The target is a FAS1 domain-containing protein from Alphaproteobacteria.

Target sequence: MDRRQFIASTAALVAAPLALTAPARAVTGSQTIVELAAATPDLSTLVTAVQAAGLVDTLSAPGNFTVFAPTNRAFAHLPHGVLDSLLADTDALTNVLTYHVSGDYYPAEALVGQHGVIPTVQGGHIRVNGRNGVHLNGNISVTTADVFASNGVVHIIDGVLLPH

Starting binder sequence: EPETEVAVLEDGPYQVVIYAIRLKDPNERRLNVRIFKNGKMILGFKVDARRVNGRWEYSEEKLRMMRYPPALERLLREALSEAVKQLQ

Co-folded model of the target and the binder:
Amino acid sequence: MDRRQFIASTAALVAAPLALTAPARAVTGSQTIVELAAATPDLSTLVTAVQAAGLVDTLSAPGNFTVFAPTNRAFAHLPHGVLDSLLADTDALTNVLTYHVSGDYYPAEALVGQHGVIPTVQGGHIRVNGRNGVHLNGNISVTTADVFASNGVVHIIDGVLLPH
Amino acid sequence: EPETEVAVLEDGPYQVVIYAIRLKDPNERRLNVRIFKNGKMILGFKVDARRVNGRWEYSEEKLRMMRYPPALERLLREALSEAVKQLQ
């Protein structure tokens, strides 16, 4: 058994300049999730929505967030007038946007082959099916995975996730 | 609040590292669980812990949200058990 257990926090603290053993991020990220989204033309509607909801600072905070980012086409597939209504209603917009955000870290490796749920900042769960690609809430697909940021990971999706 | 390392366990390619964060309620803690495979972080999540009848217990809610390979699930449960023993 190759297990090693640090005894008591003092020994672990000494054995760990924990900063030296801190988890490596898969990509050296100098950009936050919001900065990466702003640099990605196909996510410009999402950026506008994040700004309108006042969530820039929240999504710029340190952490290991997971963001499911709808493309501009995904937003365009919303029924006519729905996006405009959300942009005019900050509480509703925040509710939808925070449903796209998890405070937990789910790179693609954690999603492929899975059948489970992801908790969201909004409070509800996203259903995940990773059997053939990664599908969210049944029919929304991850089209580009593992866009790593300094404070998490972004997965680009082809539909807007709506809370139940 | 500063994070305090309360568990580091390894088994095969997996390593589980757990940090504890104090919350305003002294009977509550947040456990930041970070899981590595061959040095790469493959999953992270927060587990609530509560002191009940003088003993720390962790919530199993996050463990029910996803499926884990059996060896990883065993290692994760062992790491969480060790982490709560280290809480003050």
């Amino acid at each position: 058994m190759d297990r090693r257990q640090f005894i008591a926090s003092t020994a672990a603290l000494v054995a760990a300049p924990l900063a030296l053993t801190a988890p490596a991020r898969a990509v050296t990220g100098s950009q936050t999730i919001v900065e990466l989204a702003a640099a990605t033309p196909d996510l410009s509607t999402l950026v506008t929505a994040v700004q309108a909801a006042g969530l820039v600072d929240t999504l710029s905070a340190p952490g290991n967030f997971t963001v499911f980012a709808p493309t501009n086409r995904a937003f365009a597939h919303l029924p006519h007038g729905v996006l405009d209504s959300l942009l005019a209603d900050t509480d509703a917009l925040t509710n939808v946007l925070t449903y796209h955000v998890s405070g937990d870290y789910y790179p693609a490796e954690a999603l492929v082959g899975q059948h489970g749920v992801i908790p969201t900042v909004q409070g509800g769960h996203i259903r995940v099916n990773g059997r053939n690609g990664v599908h969210l809430n049944g029919n929304i697909s991850v089209t580009t995975a593992d866009v790593f940021a300094s404070n998490g990971v972004v997965h680009i999706i082809d539909g807007v996730l709506l809370p139940h | 609040e500063p994070e305090t390392e309360v568990a580091v366990l390894e088994d095969g390619p997996y390593q589980v590292v757990i940090y504890a964060i104090r919350l305003k309620d002294p009977n509550e803690r947040r456990l930041n669980v970070r899981i590595f495979k061959n040095g790469k972080m493959i999953l992270g999540f927060k587990v609530d812990a509560r002191r009940v009848n003088g003993r720390w217990e962790y919530s199993e809610e996050k463990l029910r949200m996803m499926r884990y390979p059996p060896a990883l699930e065993r290692l994760l449960r062992e790491a969480l058990s060790e982490a709560v023993k280290q809480l003050q």

Every structure and binding change here comes from a computational model judging predicted interfaces, and none is measured.

## Round 1: M41I, L43W

In the binder's fourth strand, M41 rests on target Y105 and L43 on target Y106. What happens with M41I and L43W?

Prediction: The pair is expected to hurt, so the starting design remains the parent. Both tyrosine contacts survive, while I41 adds target V27 and W43 adds target A110. The binder shifts, perhaps to accommodate the bulky tryptophan, but the contacts alone don't explain the setback.

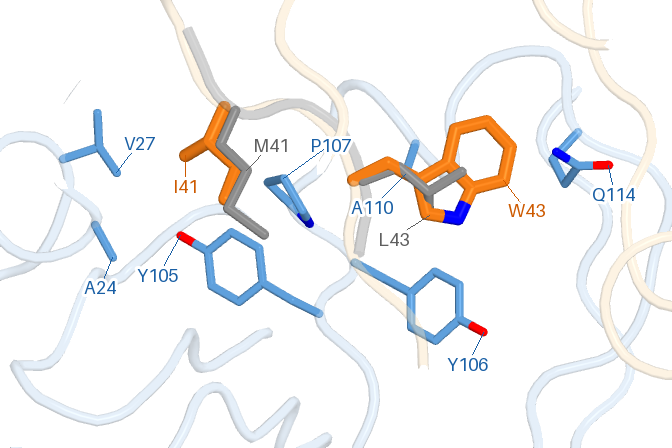
M41I and L43W near target Y105 and Y106, with old side chains gray, new ones orange and target residues blue. Here and below, any dashes link polar atoms that lie close in one sampled model; the text counts only contacts that most of the models share.

## Round 2: R34D

R34, in the binder's third strand, has no lasting contact with the target. Does reversing its charge with R34D matter?

Prediction: R34D is predicted to strengthen binding and becomes the parent. D34 forms a salt bridge with target R25, so attraction probably replaces repulsion between two arginines. As the binder resettles, its E3 also pairs with R25, and its V17 meets target A22.

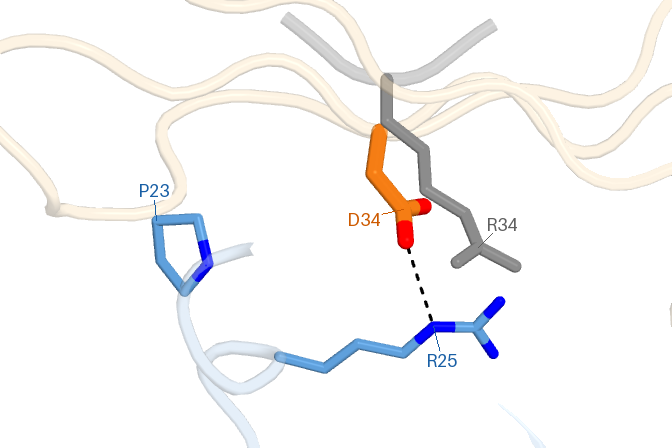
R34D beside target P23 and R25.

## Round 3: F45L, R67D

Binder F45, in strand 4, lies against target D104, and the backbone of loop residue R67 hydrogen-bonds to target Q114. How do F45L and R67D fare?

Prediction: They come out ahead and are carried forward. L45 touches both D104 and Y106 on the target, while D67 only grazes Q114 and H115. Binder M66 gains target G116 and V128, so a better-seated methionine may be the benefit, though neither mutation can be credited alone.

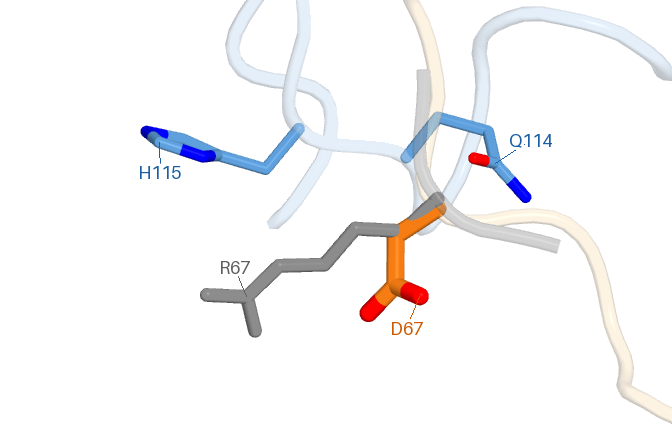
R67D with target Q114 and H115.

## Round 4: P2I

P2 sits in the binder's opening loop, clear of the target. What does P2I do?

Prediction: The result is a tie, and the parent stays. I2 finds no partner either, and binder Y19 slips off target R25 at no evident cost.

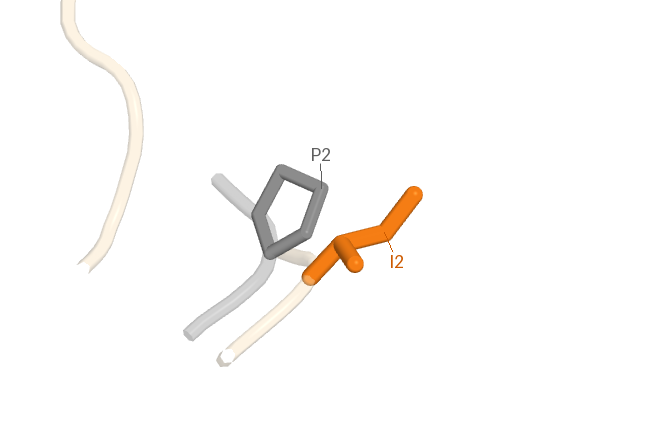
P2I, with no target residue near enough to draw.

## Round 5: N53G

Binder N53 is another loop residue without a regular partner. Does removing its side chain through N53G register?

Prediction: Binding is expected to stay about the same, so the parent is kept. G53 also lies off the interface, which likely explains the indifference.

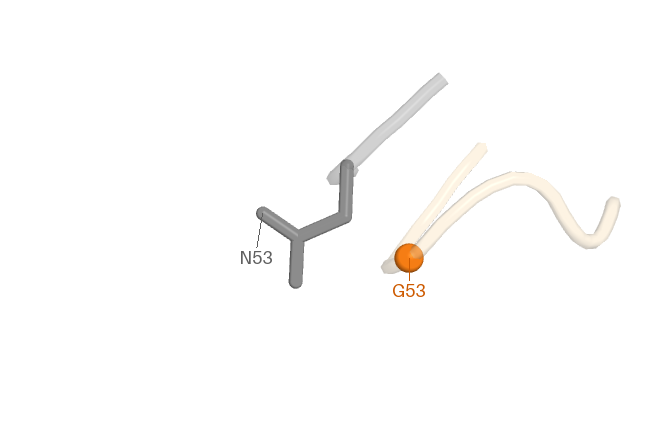
N53G, with no target residue in close range.

## Round 6: E10Q, K46S, E61M, K62R

Binder E10 (strand 1) and E61 (helix 1) skim target P17 and H125, respectively. K46 (strand 4) hydrogen-bonds to target G103 and D104, while K62 (helix 1) salt-bridges to D104 and touches target P119. What follows from E10Q, K46S, E61M and K62R?

Prediction: The set is far inferior by the score and is dropped. R62 preserves the lysine's contacts, but Q10 and M61 engage nothing, and S46 bonds to D104 while losing G103. Binder M66 also leaves target G116 and V128. These losses may matter, but the blame can't be divided.

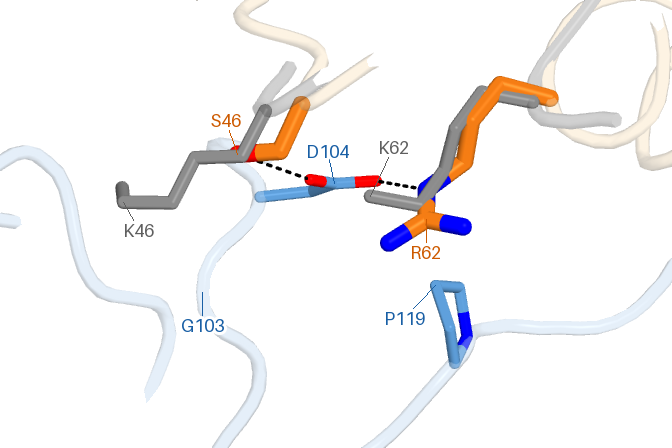
K62R and K46S around target G103, D104 and P119.

## Round 7: Q15E, M65Q

Binder Q15, in strand 2, leans on target P23. M65, in helix 1, pairs backbones with target V117 and nestles against V117, P119 and H125. Where do Q15E and M65Q lead?

Prediction: They are predicted to weaken binding, and the parent stands. E15 only brushes target T21 and P23. Q65 keeps V117 and hydrogen-bonds to H125 but gives up P119, while binder M66 loses target Y106, I118 and V128. A new polar bond may be poor compensation for that nonpolar contact.

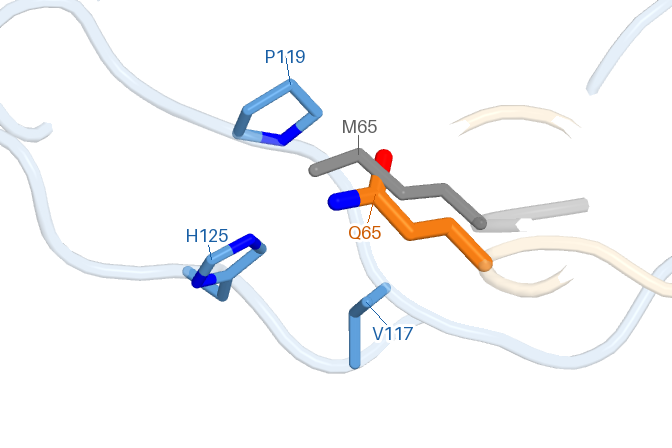
M65Q among target V117, P119 and H125.

## Round 8: E3F, L43N, E61K, Q86E

Binder E3 salt-bridges to target R25, L43 covers target Y106, and E61 grazes target H125. Q86, in helix 2, has no partner. What comes of E3F, L43N, E61K and Q86E?

Prediction: The variant falls far behind and is discarded. The model cannot place it reliably, so its contacts are unknown. Putting polar asparagine against the Y106 ring is a plausible cause, though it isn't isolated.

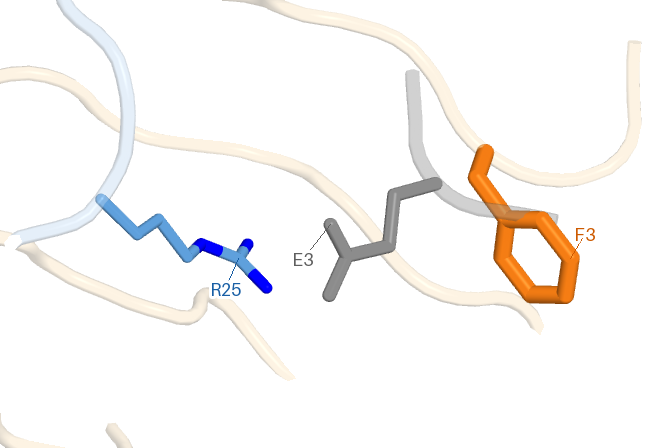
E3F near target R25, with the variant laid onto the parent's pose.

## Round 9: E3S

E3S alone changes the binder loop residue that pairs with target R25. How much does that salt bridge count?

Prediction: The variant draws level with the parent, which stays. S3 has no stable contact, so the bridge looks dispensable, perhaps because binder D34 already supplies R25 with an opposite charge.

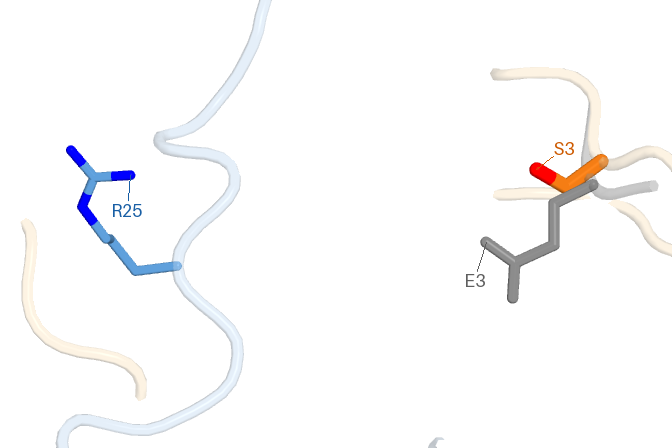
E3S next to target R25.

## Round 10: Q15H

Binder Q15 touches target P23 from strand 2. Does Q15H change anything?

Prediction: Little change in binding is expected, and the mutation isn't kept. H15 lets go of P23, suggesting a minor contact. Elsewhere, binder D67 gains a backbone bond to target H115 while M66 loses target I118.

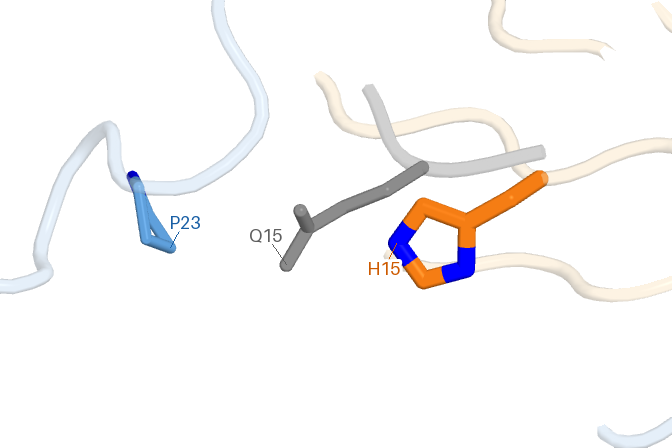
Q15H alongside target P23.

## Round 11: E3K, K46R

Binder E3 pairs with target R25, and K46 bonds to target G103 and D104. What if E3K and K46R arrive together?

Prediction: The score is about even, leaving the parent in place. K3 goes unpartnered. R46 loses the hydrogen bond to G103 but still lies against it and keeps its backbone bond to D104, so another long, positive side chain seems acceptable.

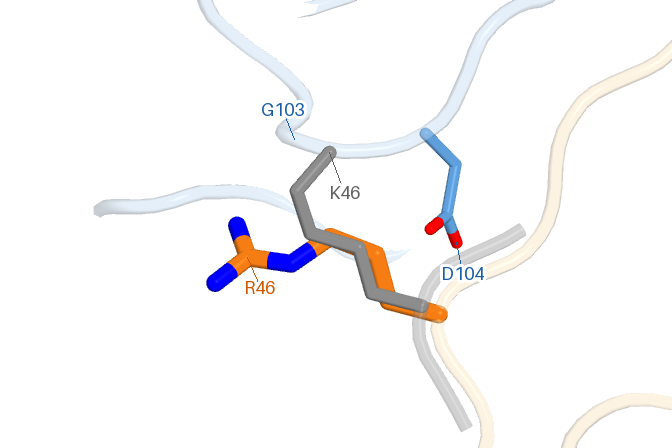
K46R with target G103 and D104.

## Round 12: M66V

From the loop after helix 1, binder M66 reaches target Y106, G116, I118 and V128. What is the effect of M66V?

Prediction: This single mutation is expected to hurt badly and is rejected. V66 loses those partners and touches only target Q114. Valine is hydrophobic too, but probably too short to reach into the pocket that methionine fills.

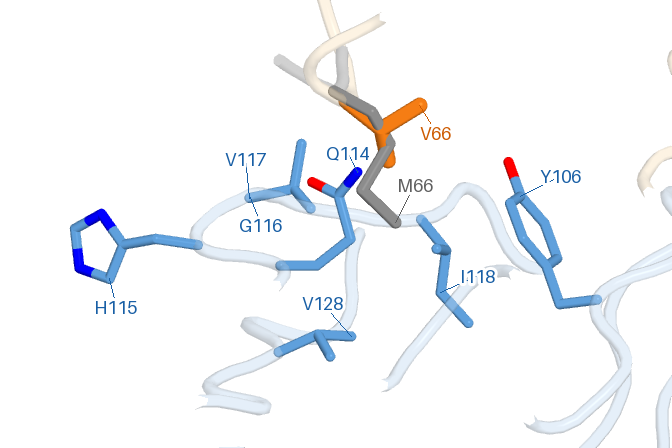
M66V amid target Y106, Q114, G116, I118 and V128.

## Round 13: L9E, E82I

Binder L9 (strand 1) lightly touches target F6 and L13, and E82 (helix 2) rests on F6. How do L9E and E82I compare?

Prediction: They finish roughly even with the parent and aren't adopted. Neither new residue holds a contact, so this edge of the interface apparently contributes little in this parent.

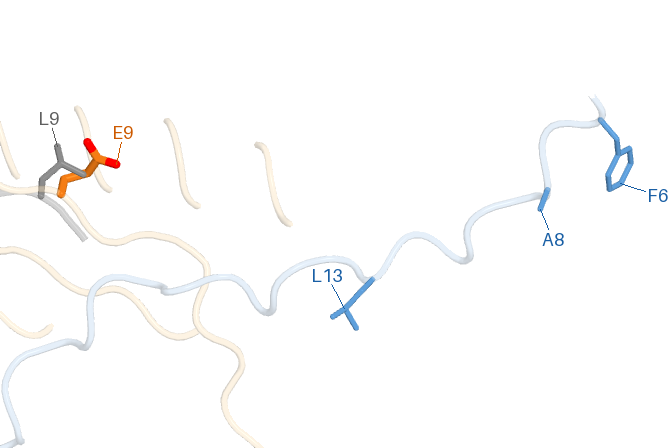
L9E near target F6, A8 and L13.

## Round 14: L45F, M66F, Y68F, Q86A

Binder L45 touches target D104 and Y106, and M66 fills its pocket. Loop residue Y68 skims target Q114, while Q86 is free. What do L45F, M66F, Y68F and Q86A bring?

Prediction: Binding is predicted to weaken sharply, so the parent holds. F45 loses Y106, and F68 and A86 touch nothing. F66 meets target Y106, A110 and Q114 but misses G116, I118 and V128. Its rigid ring may fit the pocket poorly, though the other mutations could contribute.

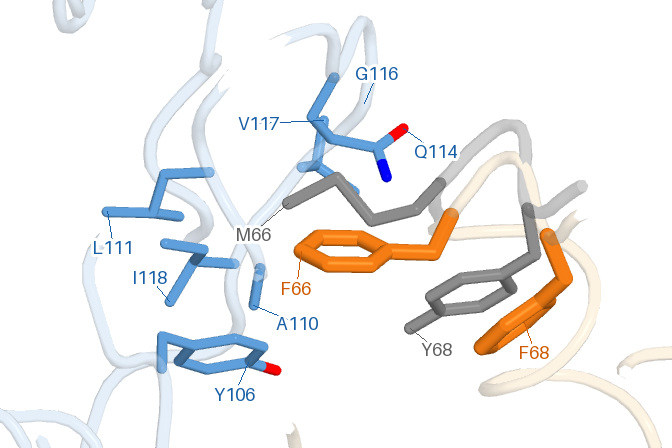
M66F and Y68F near target Y106, A110, Q114 and I118.

## Round 15: E5L, V17P, R64K, L76M

Binder E5 (strand 1) grazes target A22, and V17 (strand 2) sits against target A22 and P23. R64 and L76, in the helices, have no partners. What is the verdict on E5L, V17P, R64K and L76M?

Prediction: The combination is superior by the score and becomes the parent. L5 spreads over target L20, T21 and A22, P17 keeps valine's contacts, and K64 and M76 remain unengaged. Binder V8 and E10 gain backbone bonds to target I7 and Q5, although M66 leaves target Y106. Leucine suits this largely nonpolar patch and may drive the gain, but it isn't tested alone.

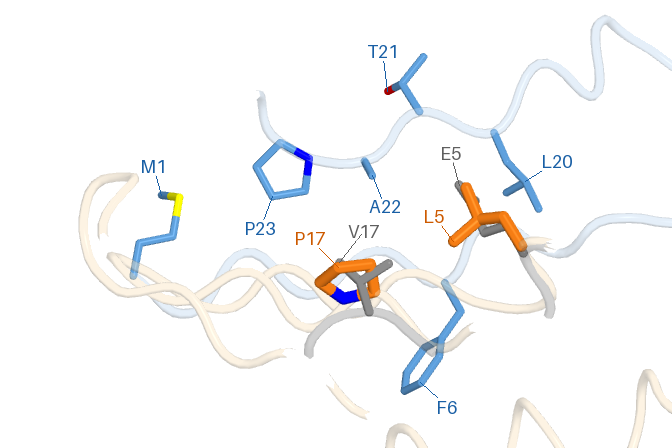
E5L and V17P by target L20, T21, A22 and P23.

## Round 16: P17D, M66L, D67Q, A79W

Binder P17 lies on target A22 and P23, and M66 now contacts target Q114, G116, V117, I118 and V128. D67 touches target Q114 and hydrogen-bonds to H115, while A79 (helix 2) skims target F6. How do P17D, M66L, D67Q and A79W do?

Prediction: They come out far behind and are set aside. D17 and W79 have no partners, and Q67 retains only its backbone bond to H115. L66 touches target Y106, G116 and I118 but not V128. Leucine's shorter reach and a charge beside a nonpolar patch are both possible causes.

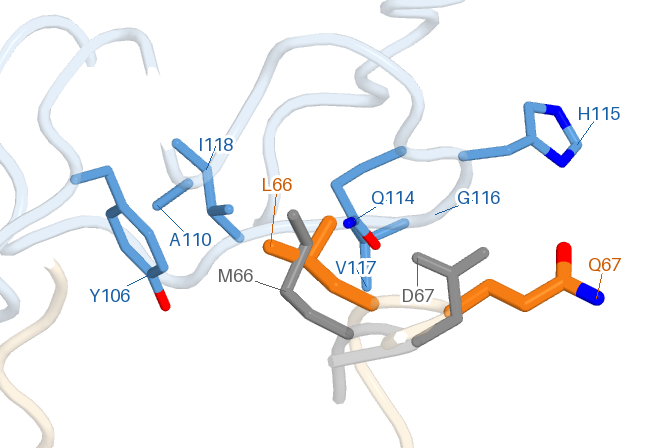
M66L and D67Q with target Y106, H115, G116 and I118.

## Round 17: D11T, Q15H, Q86E, Q88E

Binder D11 (strand 1) salt-bridges to target R4 but sits near the like-charged target D2. Q15 touches target P23, Q86 now meets target A8, and the terminal Q88 grazes target A11. Do D11T, Q15H, Q86E and Q88E shift the balance?

Prediction: No real change is expected, and the parent remains. All those contacts vanish, as do the backbone bonds to target I7 and Q5. They may be worth little, or relief from D2 repulsion may offset their loss.

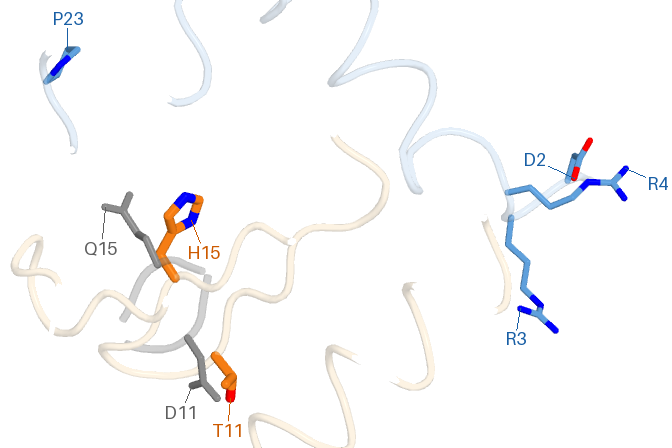
D11T and Q15H near target D2, R4 and P23.

## Round 18: M66S

Binder M66 lies along target residues Q114 to I118 and reaches V128. What does M66S do there?

Prediction: It is predicted to weaken binding greatly and isn't kept. S66 hydrogen-bonds to the backbone of target V117 but loses methionine's packing, and binder D67 loses its backbone pairing with target H115. As with valine, a short side chain probably leaves the pocket unfilled.

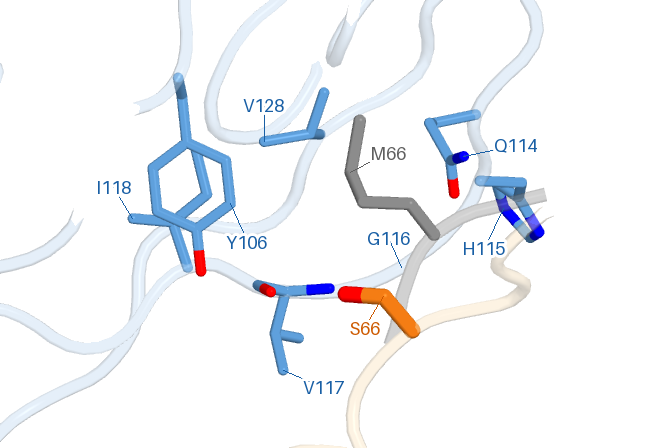
M66S among target Q114, V117, I118 and V128.

## What this target wants

The best design comes from round 15 and carries E5L, V17P, R34D, F45L, R64K, R67D and L76M. It is far superior to the start by the score, with a confidently predicted interface.

Final binder sequence: EPETLVAVLEDGPYQVPIYAIRLKDPNERRLNVDIFKNGKMILGLKVDARRVNGRWEYSEEKLKMMDYPPALERLMREALSEAVKQLQ

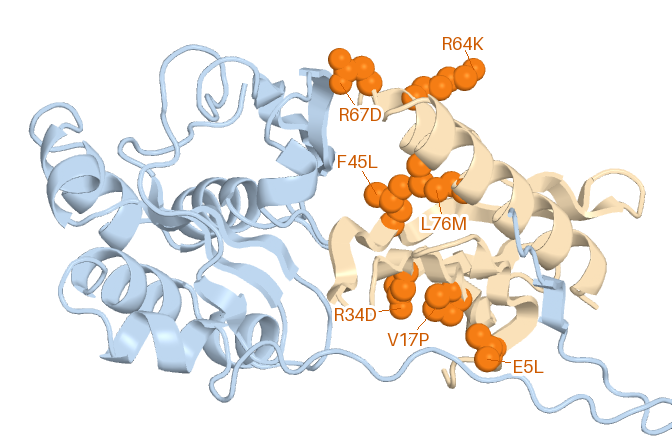
The final complex, with the target pale blue, the binder pale orange and side chains that differ from the start as orange spheres.

Above all, the predictions favor methionine at binder position 66, reaching target G116, I118 and V128. Valine and serine each cost heavily alone, and the variants containing leucine or phenylalanine also fall far behind. Next door, they favor keeping M65 against target V117 and P119.

Binder strand 4 runs along target G103 to Y106, with G44 pairing backbones with Y105. The favored designs have leucines at 43 and 45 against Y106 and a long, positive side chain at 46, while binder K62 meets target D104. Tryptophan or asparagine at 43 and serine at 46 appear only in losing combinations, so they warrant caution.

Facing target R25, the predictions favor aspartate over arginine at binder position 34. Over target L20 to P23, they lean toward nonpolar residues at 5 and 17, on evidence from combined mutations. Binder positions 2, 3 and 53 tolerate the changes tried, as does 15 with histidine. What they most consistently discourage is giving up the nonpolar packing around binder positions 65 and 66, even for a new hydrogen bond.